The target is cystatin-B from a percomorph fish, a member of a family of cysteine protease inhibitors.

Target sequence: SVYFHRMAQTIAGGYMEAREASKEIQQICDKVKRHVEGKTNKMYGVFKAVQYRSQVVAGVNYLIKVHVGGHSYLHLKVWKKLPSYGGEVVLFNVEQNPRKNLSDFFKFL

Starting binder, a 77-residue helical miniprotein: SREELIRQYAEGTFEGLEDQYEVEKGKVNMSKSEYIKEAARESEKAIREQKKKRGFSEEEIKEILKLLEELIKESEQ

Predicted structure:
């Protein structure tokens, strides 16, 4: 039902519900693109952020779905540090062709 | 249950801070628990504001932060 769906979206453990990627999210992805390519051993001509979730901790942790051409996607887990630490963007992990979409990250149901 | 959601938020916050410590551990002279405790203290206001936006009451937010502190203590190794 609508109420159940809204509750699940609102209360997804530590992370906000999935949202469409913005220009800001794309800029975050661009900052770690080289590191992603190193980890996957691939070069990406298409590297388009499509959705993300965010978690406010010491800075912001992001989980970002990135389209890399055709039917291929990545999930990036990144950390944008607080401005007081220079606002550096750090790549935690990359998952190639994930089986889950971002809305399925309900660790806390 | 509401209690399970509170626990999940505390655990998720702790996991997020653990991920950050793993990146920083070779660069700081702090234990994991010390690092995470300080990071949690520095971000407490932002964490509280996010939890309010997610619909948690002040009492529930206090419980989330208490559980986070307990998780930090348990992480001491």

The site spans a stretch near the target's N-terminus, several strands, and the loops around its Val57 and Lys81. The binder faces it with its first two helices. All structures here are computed, and every verdict on binding comes from a predicted interface score, with nothing measured.

Each step is compared with the reference, the best design so far, and its replacements are kept only if it becomes the new reference. Residues belong to the binder unless called the target's.

What do p.Tyr35Lys and p.Glu42Arg do in helix 2?

Prediction: Binding is much weaker. Tyr35 grazes the target's Trp79, and Glu42 hydrogen-bonds to the target's Tyr85. Neither new residue keeps a steady contact, and the binder docks differently. Added positive charge may be unwelcome near the target's Lys81.

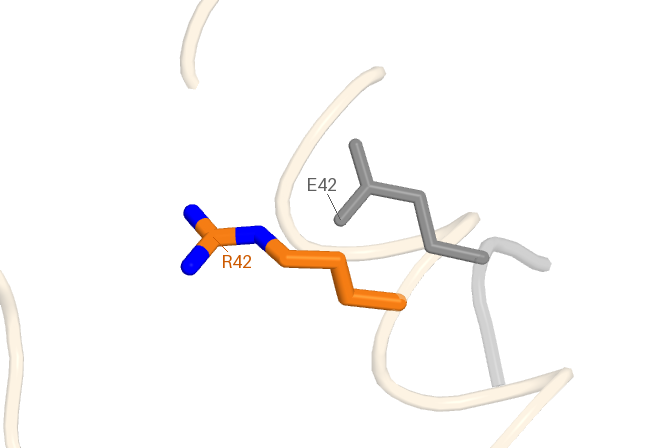
Replacement p.Glu42Arg, old binder overlaid on the new pose, with old side chains gray, new ones orange and target residues blue, though none is close enough to appear here. Throughout, dashed lines are the polar contacts of just the one model drawn; some don't hold up in repeat predictions, and the text doesn't count them.

How does the binder fare with p.Leu17Val and p.Ala46Val?

Prediction: It binds more weakly. Val17 still packs on the target's Val57, and Val46 gains packing on the target's Val56. However, the hydrogen bond from Gln20 moves from the target's Ala58 backbone to its Val57 backbone. Valine's branching suits helices poorly, which could matter at either position.

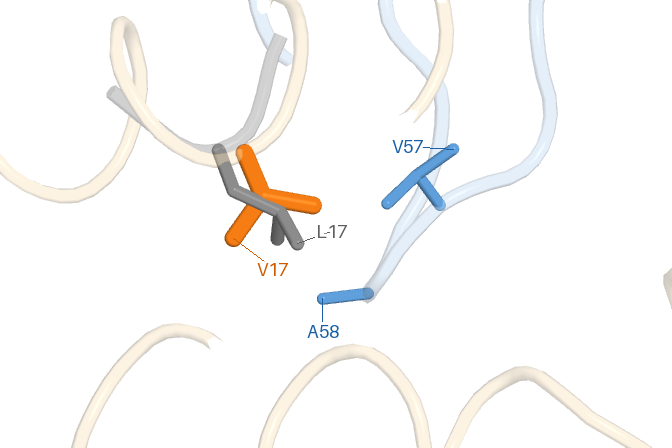
Replacement p.Leu17Val beside the target's Val57 and Ala58.

What follows from two new aromatics, p.Glu24Tyr and p.Glu42Trp?

Prediction: The pair is very harmful, and no reliable pose emerges. In the reference, Glu24 lies against the target's Trp79 and forms a salt bridge with its Lys81, while Glu42 bonds to its Tyr85. The large rings may not fit here.

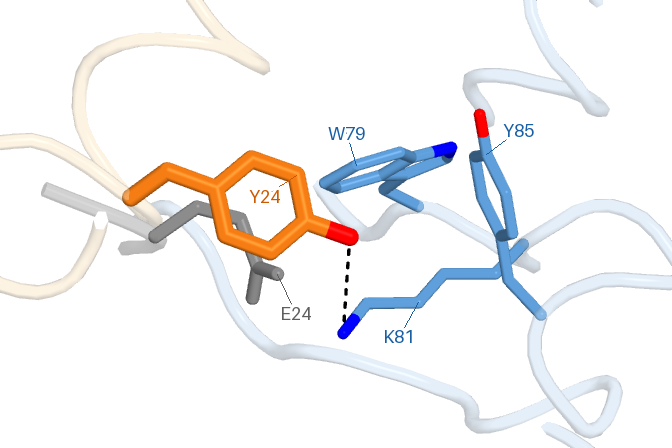
Replacement p.Glu24Tyr with the target's Trp79, Lys81 and Tyr85.

And two methionines in helix 2, p.Ala39Met and p.Ile47Met?

Prediction: The complex is stabilized, and this design becomes the reference. Ala39 hardly reaches the target's Ala58, whereas the longer, flexible Met39 packs against it. Met47 loses isoleucine's faint touch on the target's Val56. New nonpolar packing at 39 is a plausible cause, though neither replacement is tested alone.

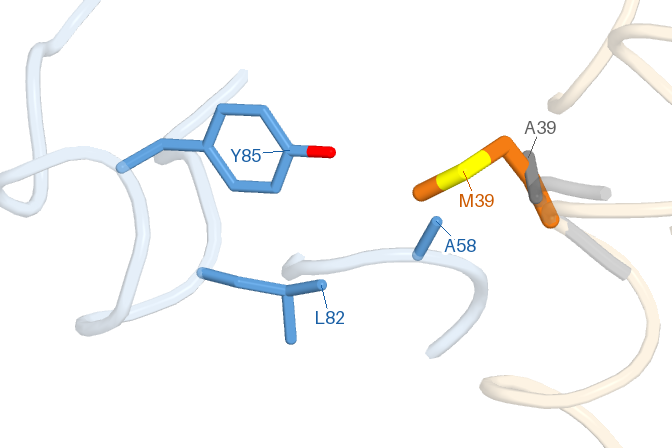
Replacement p.Ala39Met with the target's Ala58, Leu82 and Tyr85.

What comes of combining p.Val23Ala with p.Tyr35Trp?

Prediction: The design binds more tightly and takes over as the reference. Ala23 gives up the target's Val90 but keeps its Trp79 and Phe92. Trp35 packs on the target's Trp79, which tyrosine only brushed, and the pose shifts. The smaller residue may make room for the larger ring.

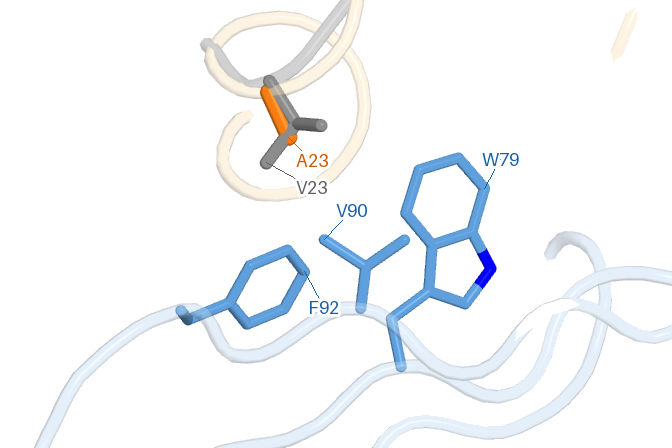
Replacement p.Val23Ala facing the target's Trp79, Val90 and Phe92.

What is the effect of p.Asn29Pro and p.Ser43Gly?

Prediction: They are harmless, but bring no gain. Position 29 sits in a loop without steady target contact. Gly43 loses serine's hydrogen bond to the target's Val57 backbone, so that bond appears dispensable.

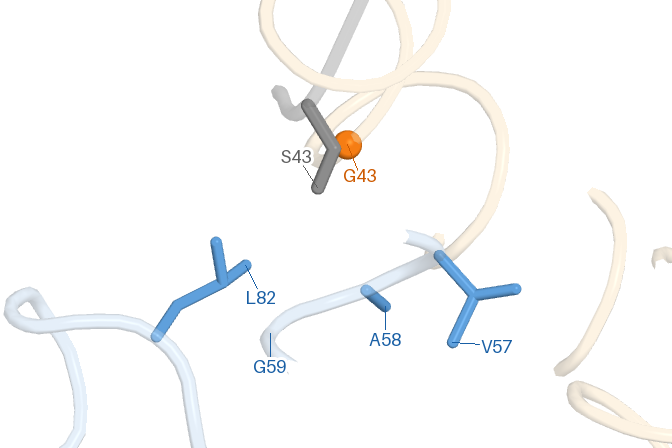
Replacement p.Ser43Gly near the target's Val57, Ala58 and Gly59.

How do p.Tyr9Lys, p.Glu15Met, p.Leu17Val and p.Ser43Asn act together?

Prediction: They strongly destabilize the complex. Lys9 trades tyrosine's packing on the target's Gly13 and Gly14 for a bond to its Val56 backbone. Met15 reaches the target's Met7, while Asn43 packs on its Val57 and Val17 nearly loses that residue. The pose shifts, and Gln20 stops packing on the target's Val57 and Ala58. No single cause can be picked out.

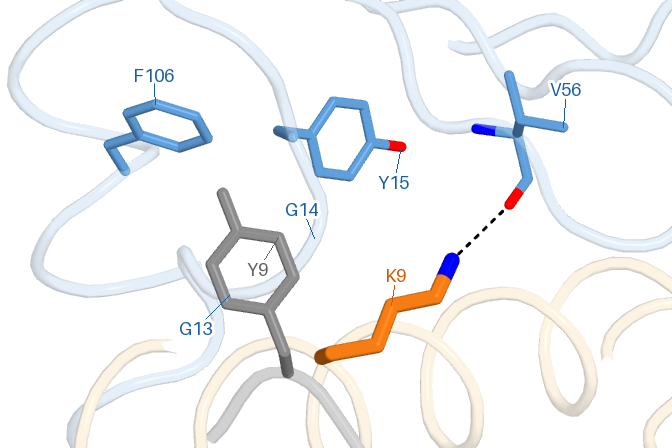
Replacement p.Tyr9Lys with the target's Gly13, Gly14, Tyr15 and Val56.

What about p.Glu15Asn, p.Glu24Ala, p.Arg54Gln and p.Leu67Ile?

Prediction: Binding is about the same. Ala24 loses the salt bridge but still rests on the target's Trp79, and Gln54 keeps arginine's contact with the target's Met16. Asn15 and, in helix 3, Ile67 make no steady contact. The salt bridge seems optional, at least in this combination.

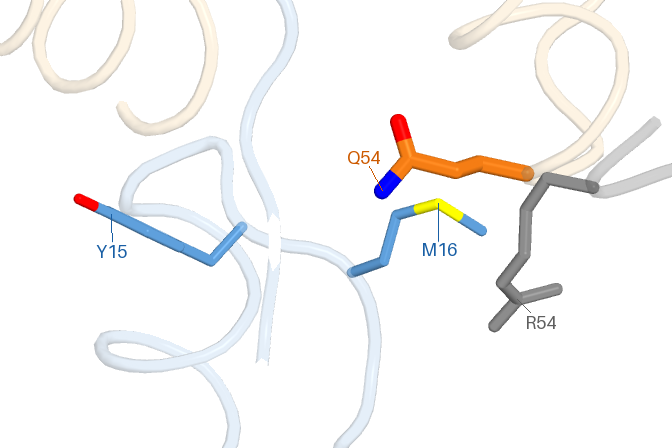
Replacement p.Arg54Gln beside the target's Tyr15 and Met16.

Where do p.Thr13Ser and p.Glu76Asp lead?

Prediction: The score is essentially level. Serine, like threonine, only skims the target's Gln55 and Val57, and position 76 has no steady contact with either side chain.

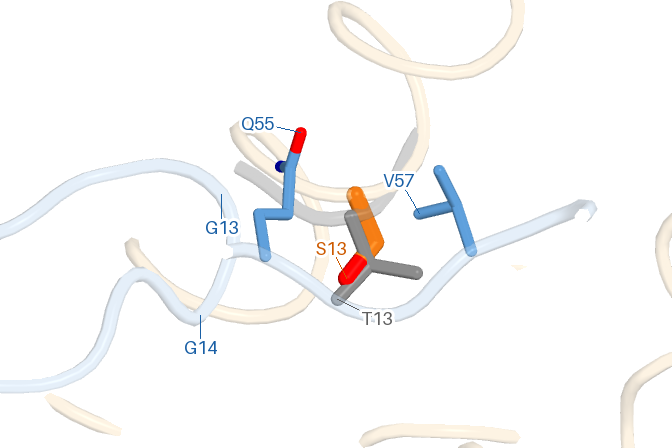
Replacement p.Thr13Ser near the target's Gly13, Gly14, Gln55 and Val57.

What happens with the neighboring replacements p.Glu42Ala and p.Ser43Leu?

Prediction: Binding is far weaker, with no dependable pose. Both remove side chains that hydrogen-bond to the target, at its Tyr85 and Val57 respectively. Since glycine is tolerated at 43, leucine's bulk against the target's loop is a likelier problem than the loss of serine's bond.

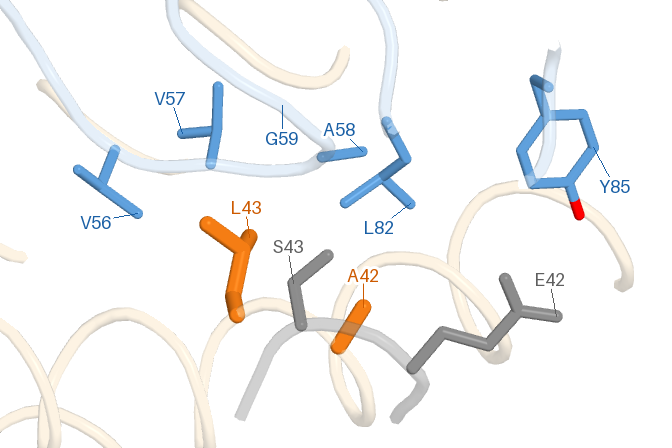
Replacements p.Ser43Leu and p.Glu42Ala overlaid on the earlier pose, with the target's Val57, Ala58, Leu82 and Tyr85.

How does p.Leu17Val do alongside p.Glu42Met?

Prediction: The design is far inferior by the score. Val17 still meets the target's Val57, but Met42 cannot keep glutamate's hydrogen bond and only grazes the target's Leu82 and Tyr85. The pose shifts, detaching Gln20 from the target's Ala58. All three designs with Val17 lose a contact between these two residues, which suggests that leucine helps seat helix 1.

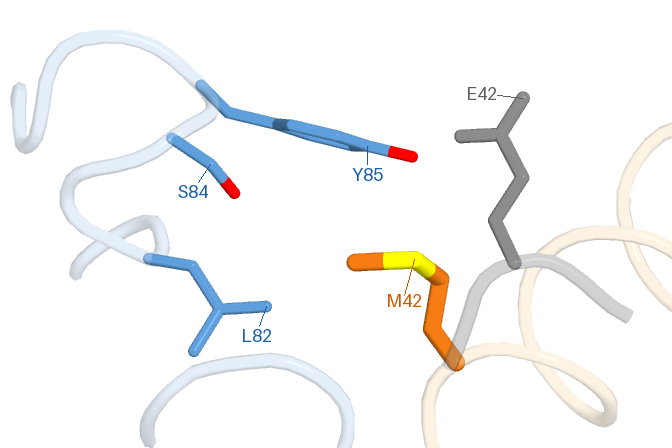
Replacement p.Glu42Met, old binder overlaid on the new pose, near the target's Leu82, Ser84 and Tyr85.

What do p.Glu24Lys and p.Met39Phe bring?

Prediction: They greatly destabilize the complex. Lys24 still lies on the target's Trp79, but puts a positive charge beside its Lys81. Phe39 packs on the target's Ala58 and Tyr85, while Glu42 loses its bond to the latter. Since Ala24 is tolerated, repulsion is a better explanation than the missing salt bridge, though the rigid ring may contribute.

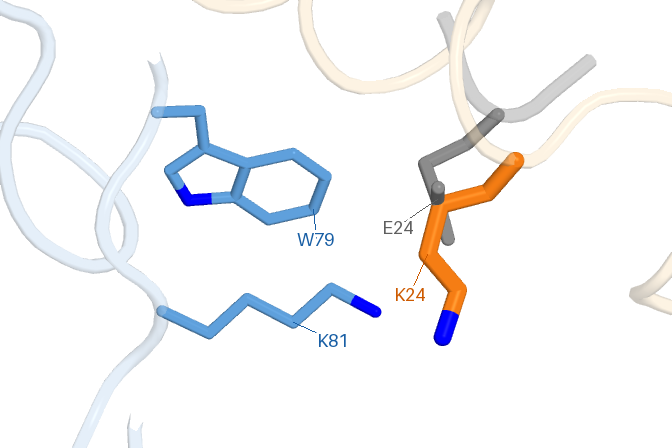
Replacement p.Glu24Lys with the target's Trp79 and Lys81.

What results from p.Thr13Ser, p.Glu15Asn, p.Glu42Ala and p.Ser43Gly together?

Prediction: Binding is stronger, and all four enter the reference. Asn15 now packs on the target's Thr10, and Ser13 remains marginal. Ala42 and Gly43 give up their predecessors' hydrogen bonds and only lightly touch the target. Small residues may let helix 2 settle against the target's loops, although the contacts do not clearly explain the gain. Ala42 is evidently acceptable, which points further to Leu43 in the earlier pairing.

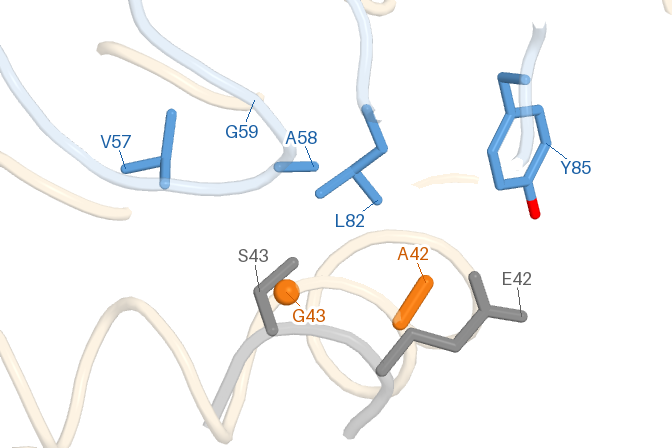
Replacements p.Ser43Gly and p.Glu42Ala with the target's Val57, Ala58, Leu82 and Tyr85.

How does helix 1 respond to p.Leu5Tyr, p.Tyr9Gln, p.Gln20Val and p.Glu24Asp?

Prediction: The set is very harmful and yields no trustworthy pose. In the reference, Gln20 hydrogen-bonds to the target's Asn61 and Ala58 backbone, which valine's side chain cannot do. That makes it a leading suspect, but the step also removes the Tyr9 ring from the target's Gly13, shortens the acid at 24 and enlarges the peripheral residue 5.

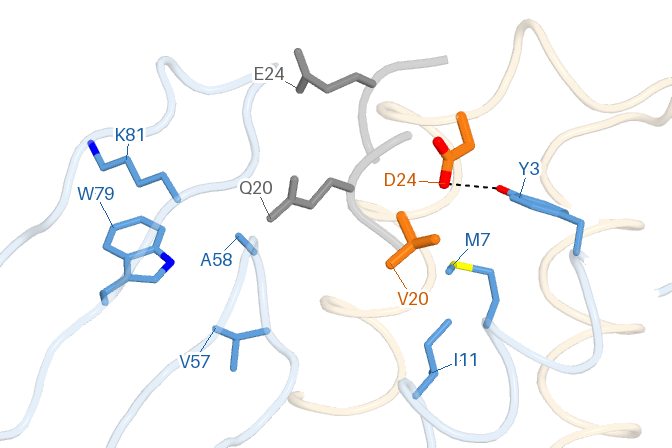
Replacements p.Gln20Val and p.Glu24Asp with the target's Val57, Ala58, Trp79 and Lys81.

What do two arginines, p.Lys52Arg and p.Glu69Arg, change?

Prediction: Binding is much as before. Neither position, in helices 2 and 3, steadily touches the target, which probably explains why even a charge reversal passes.

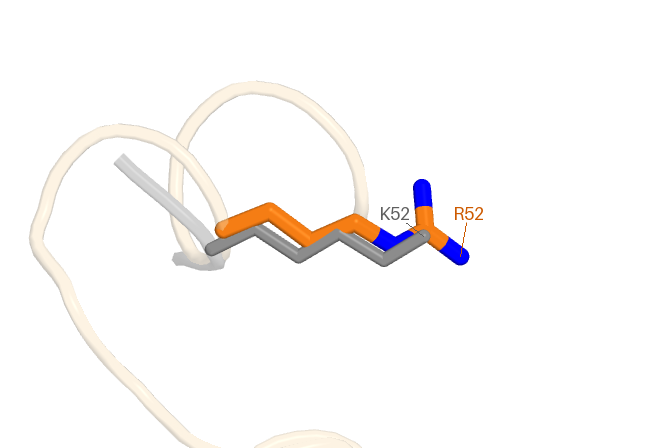
Replacement p.Lys52Arg, with no target residue near enough to draw.

What about shortening two helix 2 residues with p.Gln50Ser and p.Arg54Gln?

Prediction: The pair is harmless, and the reference stands. Ser50 still packs on the target's Val56, while Gln54 loosens the contact with its Met16. This edge of the interface seems forgiving.

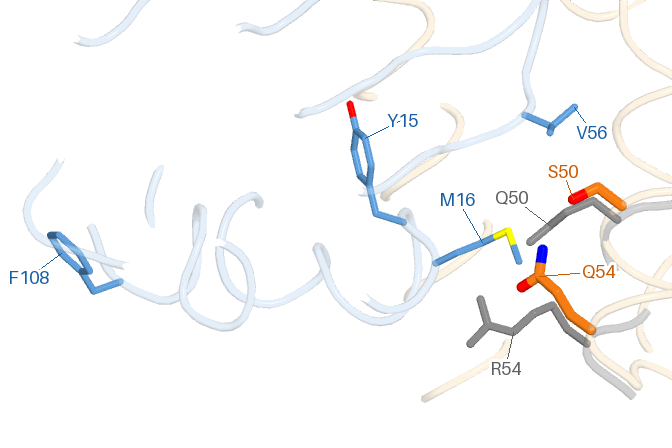
Replacements p.Arg54Gln and p.Gln50Ser with the target's Tyr15, Met16 and Val56.

And p.Met30Lys together with p.Gln50Ser?

Prediction: There is no clear change in binding. Loop position 30 makes no steady target contact before or after, and serine again keeps glutamine's contact with the target's Val56.

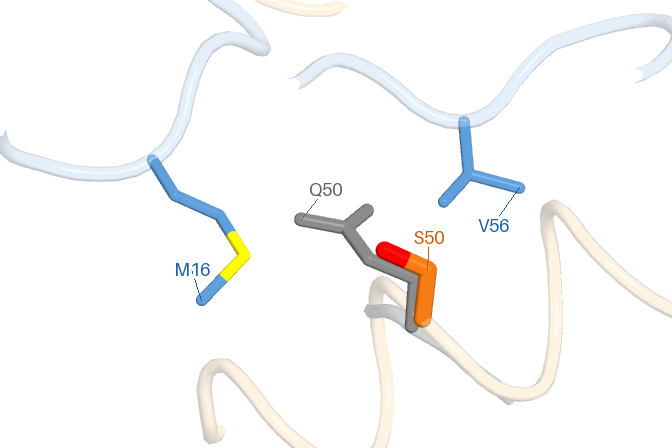
Replacement p.Gln50Ser near the target's Met16 and Val56.

The best design carries p.Thr13Ser, p.Glu15Asn, p.Val23Ala, p.Tyr35Trp, p.Ala39Met, p.Glu42Ala, p.Ser43Gly and p.Ile47Met. It is predicted to bind far more tightly than the start, with a confidently modelled interface.

Final binder: SREELIRQYAEGSFNGLEDQYEAEKGKVNMSKSEWIKEMARAGEKAMREQKKKRGFSEEEIKEILKLLEELIKESEQ

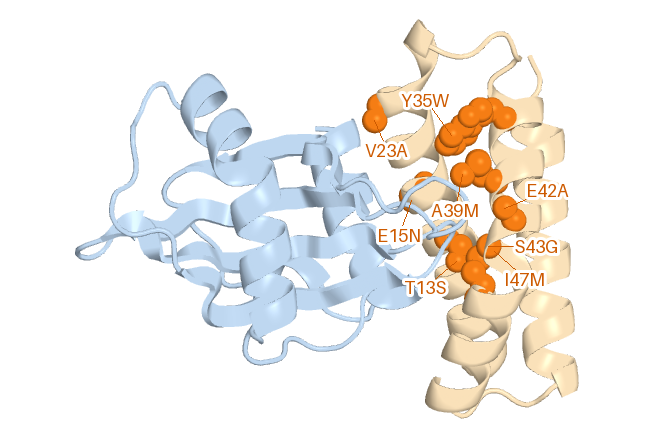
The final complex, target pale blue and binder pale orange, with side chains that differ from the start as orange spheres.

The predictions favor a binder that keeps helix 1 seated, with Leu17 on the target's Val57 and Gln20 hydrogen-bonded to its Asn61 and Ala58. Tyr9 packing on the target's Gly13, backbone bonds from Gly12 and Gly16, and the Asp19 salt bridge to the target's Lys77 also persist, though their individual worth is untested.

They also favor nonpolar cover for the target's Trp79, Phe92 and Ala58, supplied by a large aromatic at 35, a small residue at 23 and a flexible methionine at 39. Small side chains suit 42 and 43, and glutamate or alanine suits 24, while 50 and 54 accept shorter polar residues. The features to avoid, each inferred from combined replacements, are positive charge facing the target's Lys81, bulk at 24, 42 or 43, and valine at 17 or 20.